# Mutational analysis of a nanobody designed against a YARHG domain

The target is a YARHG domain-containing protein from Butyrivibrio, and the sequence used here may represent a single domain of it.

Target sequence: MTEADLMWLSAQELTYARNEIYARHGFIFKSDELNEYFGSKSWYYPNPEFDGTLYGIEKSNALFIKDYQEKYNLQYKPN

Its binding site spans helices and loops and mixes aromatic side chains with charged ones. The binder is a nanobody (VHH) of 119 residues.

Starting design: EVQLQESGGGLVQAGGSLRLSCAASGRGFETYDVGWFRQAPGKEREFVAEIESYEGYKYYADSVKGRFTISRDNAKNTVYLQMNSLKPEDTAVYYCAAKESSSPDYDYWGQGTQVTVSS

Computed backbone of the complex, before any changes:
């Protein structure tokens, strides 16, 4: 993943992209907005045993997006 | 404007466990990302674990994954590091640090607590 992959995304799109990594593991969000958004996806299956810990490339990609948002002040807080 | 104080360090035999606490003073602790770092004599400070504000996403250094668990209790303004299956290589001064979620850098640091793991 590079900055070129992210440069056209809004703060909200970046937040959704990062949280999708967790949603694909079935993460159950505290945010009502994220639960509503990802809960509508056919690929989303809630998994209460997933605690939000990522490894390998998924960890690297999630941290890259997080660091990108911090570097460019592109924060978005879902409801 | 947050002040951090670590506790729970000590001497433990290899294979043992310790729980470190990072107590915070100041408002808005629940909005901070909190990390644990460690520094052994003659080595650079290294990342150990982080817990994000809000959703509570957790990240671990490869050297501690599966053995250490980070958690937070916002009602007590405290972050914990549960350290299991300790090895002599885990011997270090452990620091907690905090950053605002929008910040790229940890701006607030505790004084550190010594962990010594005997073989």
């Amino acid at each position: 993943m590079t900055e070129a992959d992210l440069m056209w995304l809004s703060a909200q799109e970046l937040t959704y992209a990062r949280n999708e990594i967790y949603a694909r593991h079935g993460f159950i969000f505290k945010s009502d907005e994220l639960n509503e958004y990802f809960g509508s996806k056919s690929w989303y299956y809630p998994n209460p045993e997933f605690d939000g810990t990522l490894y390998g490339i998924e960890k690297s990609n999630a941290l890259f997006i997080k660091d990108y948002q911090e570097k460019y002040n592109l924060q978005y807080k879902p409801n | 404007e947050v002040q951090l104080q670590e506790s729970g360090g000590g001497l433990v035999q290899a294979g043992g466990s310790l729980r470190l606490s990072c107590a915070a003073s100041g408002r808005g602790f629940e909005t901070y990302d909190v990390g644990w770092f460690r520094q052994a004599p003659g080595k650079e400070r290294e990342f150990v674990a982080e817990i994000e504000s809000y959703e509570g996403y957790k990240y671990y250094a490869d050297s501690v994954k599966g053995r250490f668990t980070i958690s937070r209790d916002n009602a007590k303004n405290t972050v914990y590091l549960q350290m299991n299956s300790l090895k002599p290589e885990d011997t270090a001064v452990y620091y907690c640090a905090a950053k605002e979620s929008s910040s790229p850098d940890y701006d607030y640091w505790g004084q550190g607590t010594q962990v010594t793991v005997s073989s």

Residues are numbered sequentially along each chain, not by an antibody scheme. The target's helices contribute R18, N19, Y22, K59, L63, K66 and E70 to the site, while its loops supply F27, F29, K30, S31, the stretch from D51 to Y55, Q75 and K77. All structures and binding outcomes described here are computed predictions, and none comes from an experiment. Each variant is made from, and compared with, the current lead, which is initially the starting design.

1. By the model's reckoning, the Y57N variant is a far weaker binder than the current lead. Binder Y57, in CDR2, lies against target R18, Y22 and F27 and hydrogen-bonds to target N19. With asparagine there, the nanobody cannot be placed reliably on the target. Asparagine can still form hydrogen bonds, but it probably lacks the reach and the broad ring that let tyrosine serve all these neighbours.

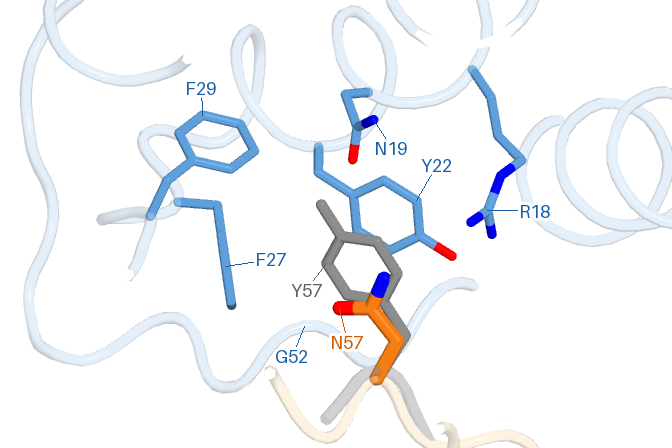
Y57N overlaid on the lead's pose near target R18, N19, Y22 and F27, with the old side chain in gray, the new one in orange and target residues in blue. Only one of the repeated predictions is pictured each time, with dashes for its possible hydrogen bonds; the description keeps to bonds found in a majority of the models.

2. The predicted outcome for E55D/Y57I, relative to the current lead, is a large loss of binding. Binder E55, also in CDR2, rests against target F27, F29 and K30 and hydrogen-bonds to the backbone of K30 and S31. Aspartate shortens this side chain, while isoleucine removes the ring and hydroxyl of binder Y57. No dependable complex emerges, and this variant alone cannot apportion the loss.

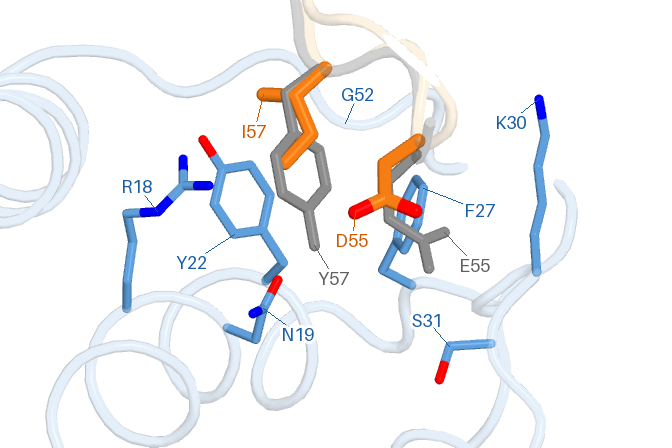
E55D/Y57I overlaid on the lead's pose, with target N19, Y22, F27, K30 and S31.

3. With D33S, in CDR1, predicted binding goes down. Binder D33 forms a salt bridge with target K66, although it also lies near the like charge of target E70, whereas serine makes no lasting contact. Elsewhere, binder E52 loses its bridge to K66, binder Y60 and S102 lose their packing against target T53 and Q75 respectively, and binder S101 gains a backbone hydrogen bond to Q75. The attraction to K66 appears to be worth more than relief from the repulsion by E70.

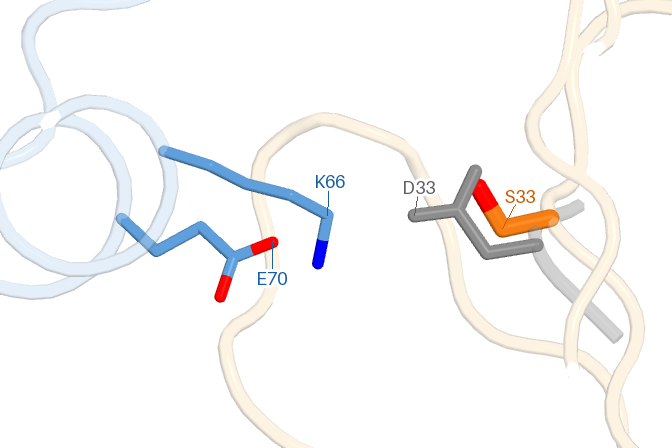
D33S beside target K66 and E70.

4. The model indicates that E55L greatly weakens the interface with the target. Leucine might seem suited to target F27 and F29, but it cannot reproduce the glutamate's hydrogen bonds to the backbone of target K30 and S31. The variant has no well-defined binding mode, which suggests that hydrophobic contact alone is insufficient here.

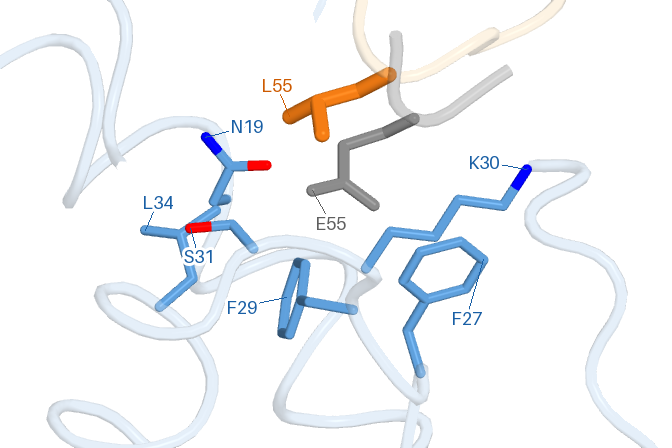
E55L among target F27, F29, K30 and S31.

5. E55D alone, compared with the current lead, produces much looser predicted binding. The charge is retained, yet the model finds no convincing arrangement of the complex. Aspartate is one methylene shorter than glutamate and plausibly cannot reach the backbone of target K30 and S31 while lying along F27 and F29. This mutation would be enough to account for the loss in variant 2, though that does not show Y57I to be harmless.

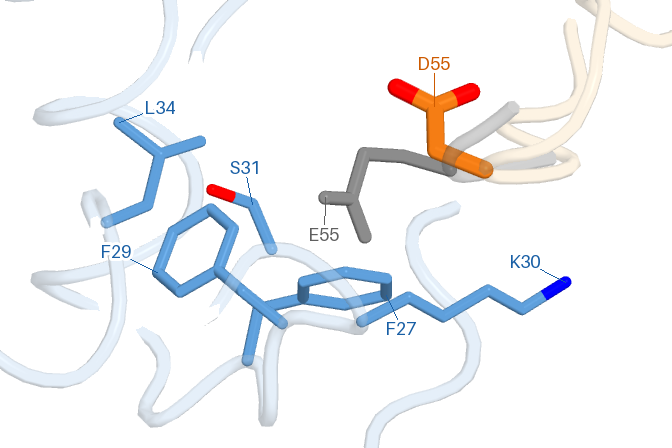
E55D overlaid on the lead's pose, with target F27, F29, K30 and S31.

6. With E50V/S102T introduced, the predicted affinity for the target rises. In CDR2, binder E50 gives up a salt bridge with target K66, and the valine has no persistent target contact. In CDR3, threonine lies against target Q75 just as serine does. Binder S101 gains a backbone hydrogen bond to K66, and binder D33 is no longer close to target E70. One reading is that E50 is dispensable because binder D33 and E52 already pair with K66, but neither mutation is isolated, so the credit belongs to the pair. Both are carried forward in the new lead.

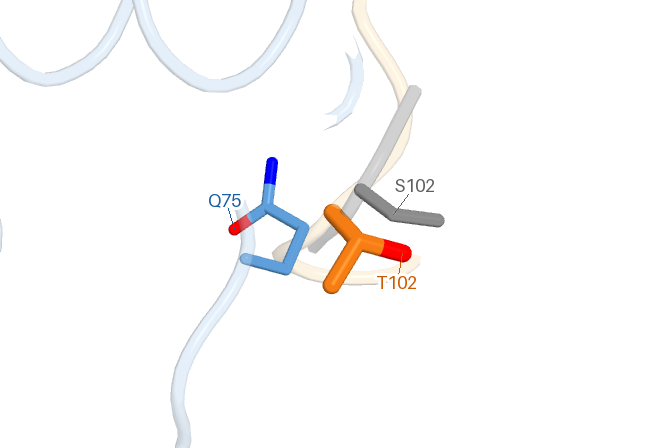
S102T beside target Q75.

7. The Y57L/T102A variant is modelled as a far weaker binder than the current lead. Leucine keeps binder position 57 hydrophobic but offers neither a flat ring to target Y22 and F27 nor a hydrogen bond to N19. Alanine trims the side chain that meets target Q75. The resulting complex is too uncertain for new contacts to be read, and either mutation may contribute.

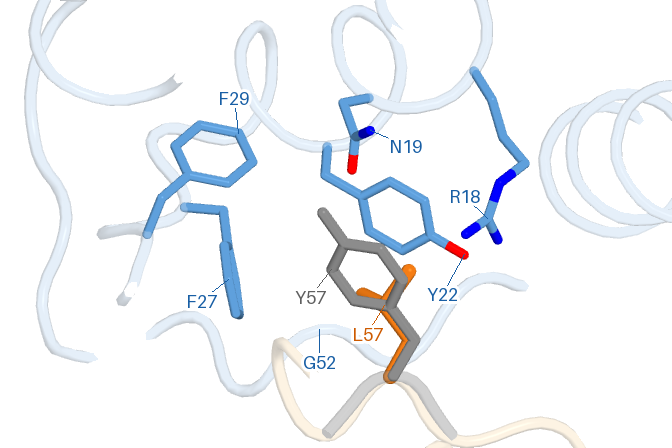
Y57L overlaid on the lead's pose, with target R18, N19, Y22 and F27.

8. For E55V/Y59V, the computed outcome against the current lead is a large loss. Binder Y59, in CDR2, hydrogen-bonds to target R18 and Y22 and leans on L63, while binder E55 engages the target loop around K30. Valine is short and nonpolar, so its side chain can replace the hydrogen bonds of neither. The model does not settle on a bound orientation, and the two effects cannot be separated here.

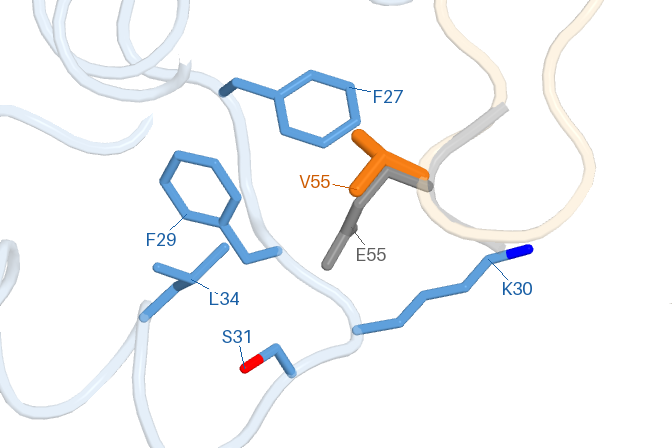
E55V overlaid on the lead's pose, with target F27, F29, K30 and S31.

9. With G56Y/Y57W, predicted binding drops steeply. Binder G56, in CDR2, only grazes target D51, whereas its neighbour Y57 is closely engaged with target R18, N19, Y22 and F27. The variant adds bulk at both positions and yields no reliable complex. Crowding is a possible cause, but this result does not reveal at which position it would arise.

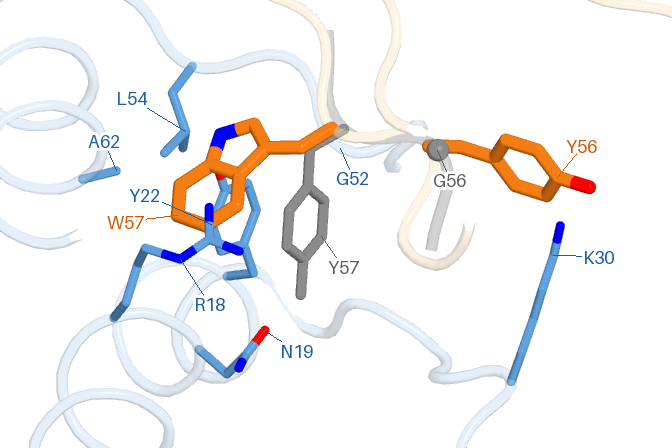
G56Y/Y57W overlaid on the lead's pose, with target R18, N19, Y22 and K30.

10. According to the model, G56P severely weakens the interface. The glycine's marginal contact with target D51 offers little to lose, and the variant's placement is too doubtful for contacts to explain the result. Proline restricts the backbone and removes an amide hydrogen, so it may distort CDR2 between binder E55 and Y57.

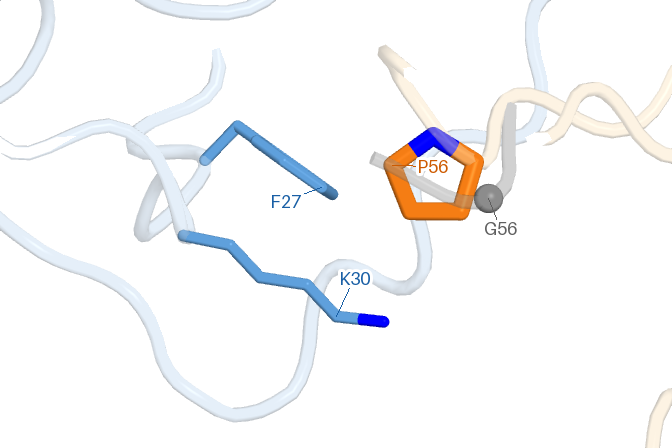
G56P overlaid on the lead's pose, with target F27 and K30.

11. Y57R produces far looser computed binding than the current lead. Arginine is long and has a planar end capable of hydrogen bonding, but it would bring a positive charge to the place where tyrosine lies against target R18. No credible bound structure is obtained. Repulsion may compound the loss of the ring's fit against target Y22 and F27.

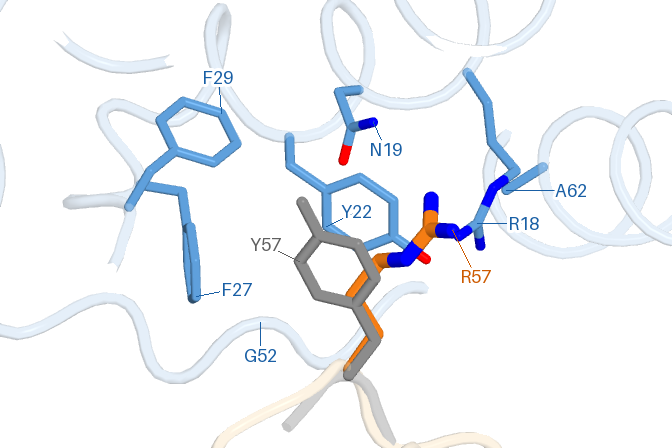
Y57R overlaid on the lead's pose, with target R18, N19, Y22 and F27.

12. Once E52R/P104V is introduced, the expected affinity falls sharply. Binder E52, in CDR2, forms salt bridges with target R18 and K66 and also lies along K66. Binder P104, in CDR3, merely brushes target E70. The variant cannot be positioned with any certainty. Reversing a charge between basic target residues is the more obvious explanation, although removing the proline could also alter CDR3, and neither mutation is tested alone.

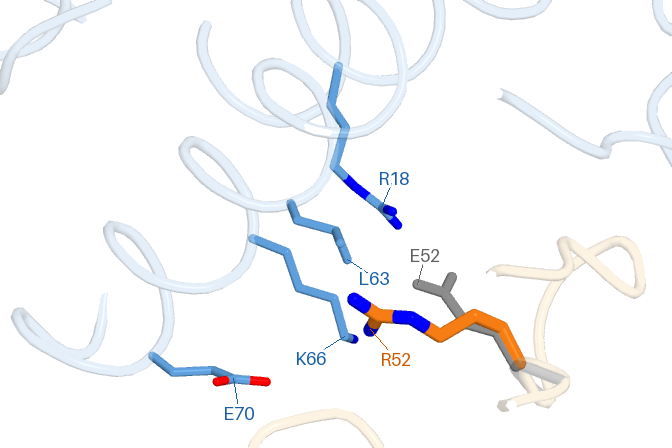
E52R overlaid on the lead's pose, with target R18, L63, K66 and E70.

13. In the model's estimate, Y57W alone makes a much weaker binder than the current lead. Tryptophan preserves aromatic character, yet it too leaves the complex unresolved. Its larger ring system may fit poorly among target R18, Y22 and F27, and it has no hydroxyl to offer N19. Together with the other replacements, this points to a need for the particular shape and polarity of tyrosine. It also means that variant 9 says little about G56Y.

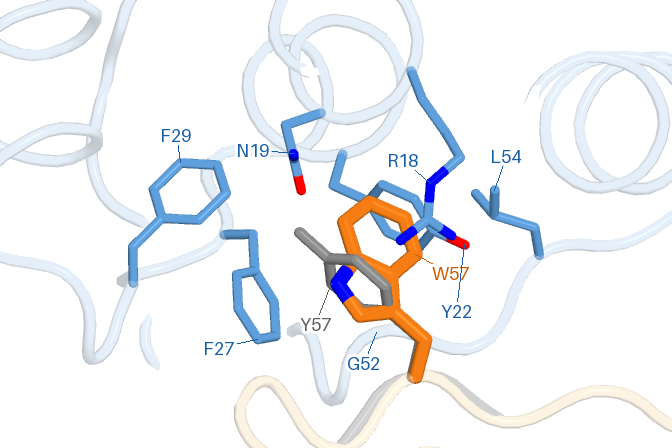
Y57W overlaid on the lead's pose, with target R18, N19, Y22 and F27.

14. The predicted result of T102Q, set against the current lead, is a loss of binding. Glutamine rests against target Q75 as threonine does, so the contacts do not explain the difference. A longer, more flexible side chain may cost more to hold in place without adding an interaction.

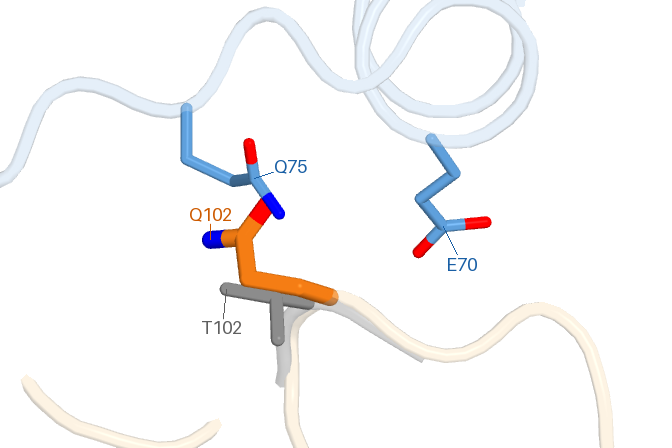
T102Q near target E70 and Q75.

15. With G56F, predicted binding goes up. Where glycine scarcely reaches target D51, phenylalanine packs against target K30, plausibly using the hydrocarbon portion of the lysine. Binder K58 exchanges its salt bridge with D51 for a hydrogen bond to that residue's backbone. Binder E52 loses its bridge to target K66, and binder Y54 loses its backbone hydrogen bond to K30. The new packing appears to outweigh these losses. G56F is carried forward, joining E50V/S102T in the current lead.

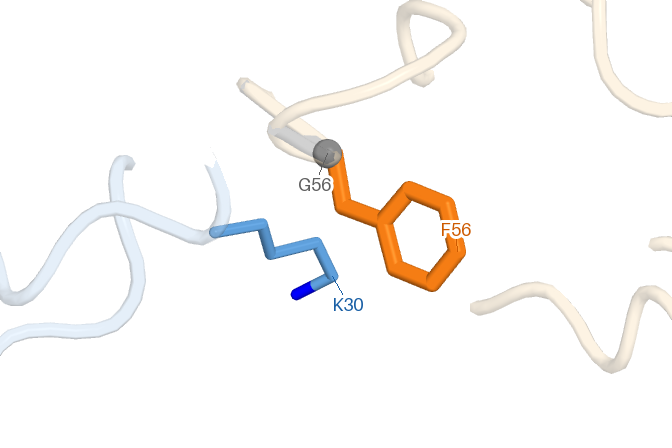
G56F beside target K30.

16. The model finds that Y59S/T102S greatly weakens the interface. In the current lead, binder Y59 hydrogen-bonds to target R18 and Y22 and sits against target K59 and L63. Serine retains a hydroxyl but is probably too short to span these partners, and no trustworthy complex results. T102S restores the starting residue beside target Q75, which makes Y59S the likelier cause, although it is not isolated.

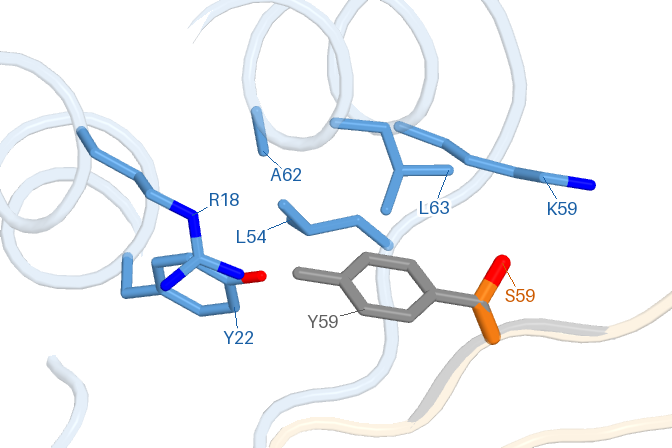
Y59S overlaid on the lead's pose, with target R18, Y22, K59 and L63.

17. E55V on its own gives much looser predicted binding than the current lead. The bound arrangement is again indeterminate. Valine lacks both the glutamate's length, which lies along target F27, F29 and K30, and the carboxylate that meets the backbone of K30 and S31. The results for leucine, aspartate and valine together suggest that this position needs both reach and a hydrogen-bond acceptor.

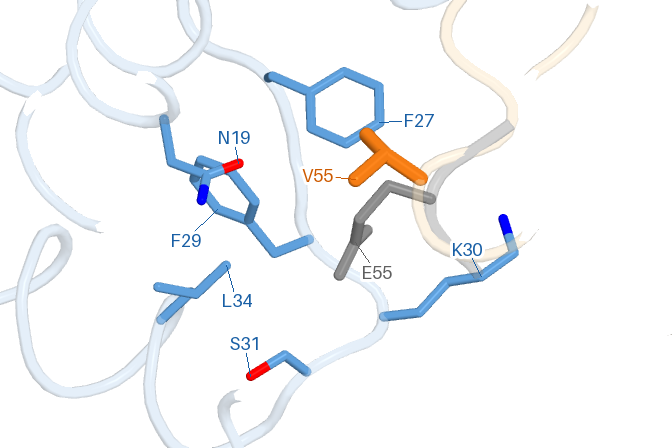
E55V overlaid on the lead's pose, with target N19, F27, F29, K30 and S31.

18. With K99F introduced in CDR3, the computed affinity falls a long way. Binder K99 forms a salt bridge with target E70 while lying near the like charge of target K66, and phenylalanine keeps no stable contact with the target. Binder E52 regains its bridge to K66, and the backbone hydrogen bond of binder S101 moves from K66 to target Q75. As with binder D33, a charge pairing seems valuable despite a repulsive neighbour.

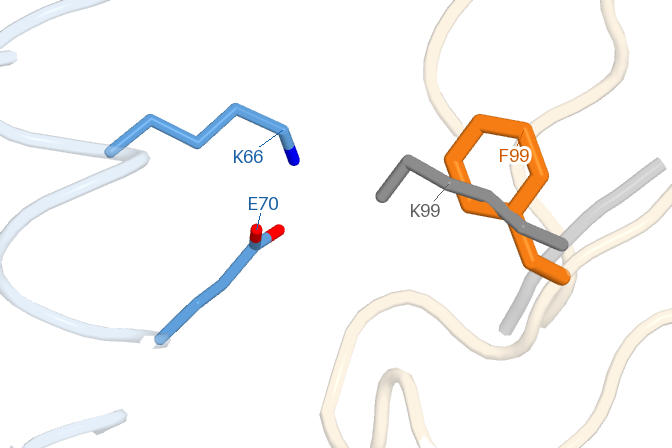
K99F beside target K66 and E70.

19. By the model's account, the F56D variant is a far weaker binder than the current lead. Aspartate replaces the packing against target K30 with a salt bridge to the same residue. Binder Y54 also shifts, giving up its packing on target K77 to lie against target N19 and P78 and hydrogen-bond to N19. These new contacts do not obviously explain so large a loss. The bridge may repay too little of the cost of stripping water from the charges, or an acid beside binder E55 may unsettle the loop.

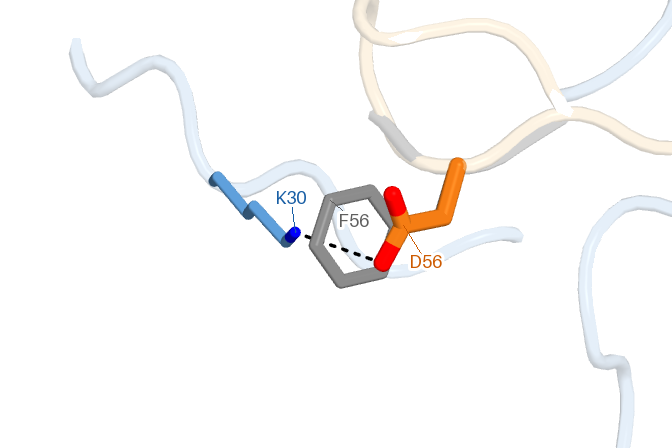
F56D beside target K30.

The best design overall is variant 15, which carries E50V/G56F/S102T. It is predicted to bind better than the starting design, and its interface is modelled with confidence.

Final design: EVQLQESGGGLVQAGGSLRLSCAASGRGFETYDVGWFRQAPGKEREFVAVIESYEFYKYYADSVKGRFTISRDNAKNTVYLQMNSLKPEDTAVYYCAAKESTSPDYDYWGQGTQVTVSS

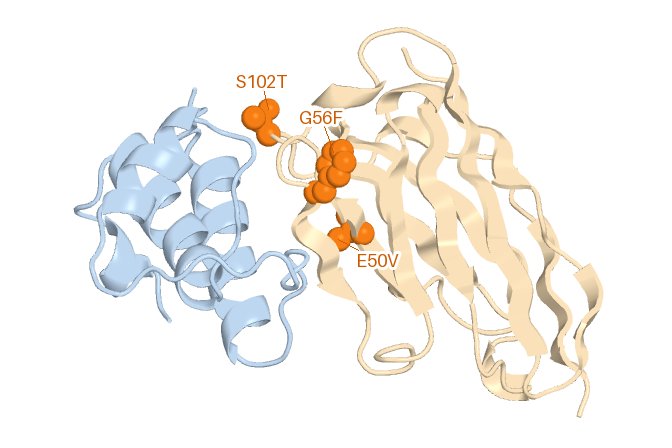
The whole final complex, with the target in pale blue, the binder in pale orange and the side chains changed by E50V/G56F/S102T as orange spheres.

The predictions favor a binder whose interface is carried mainly by CDR2. The clearest preferences are for glutamate at position 55, reaching past target F27 and F29 to the backbone of K30 and S31, and for tyrosine at 57, fitting against target Y22 and F27 while hydrogen-bonding to N19. Between them, phenylalanine at 56 is the best residue tried and adds packing against target K30. Tyrosine at 59 and glutamate at 52, both of which engage target R18, also appear worth keeping, though the evidence comes only from paired mutations.

Around this core, the predictions favor complementary charges, with binder D33 facing target K66 and binder K99 facing target E70. Valine at 50 and threonine at 102 are favored as a pair, and threonine is preferred to glutamine beside target Q75. Binder K58 and the framework residues Y60 and K65 contact the target loop from D51 to Y55, but their importance is untested. The changes to avoid are shortening E55 or making it nonpolar, replacing Y57 even with tryptophan, placing proline or aspartate at 56, removing the charge at 33 or 99, and probably shrinking Y59 or making position 52 basic.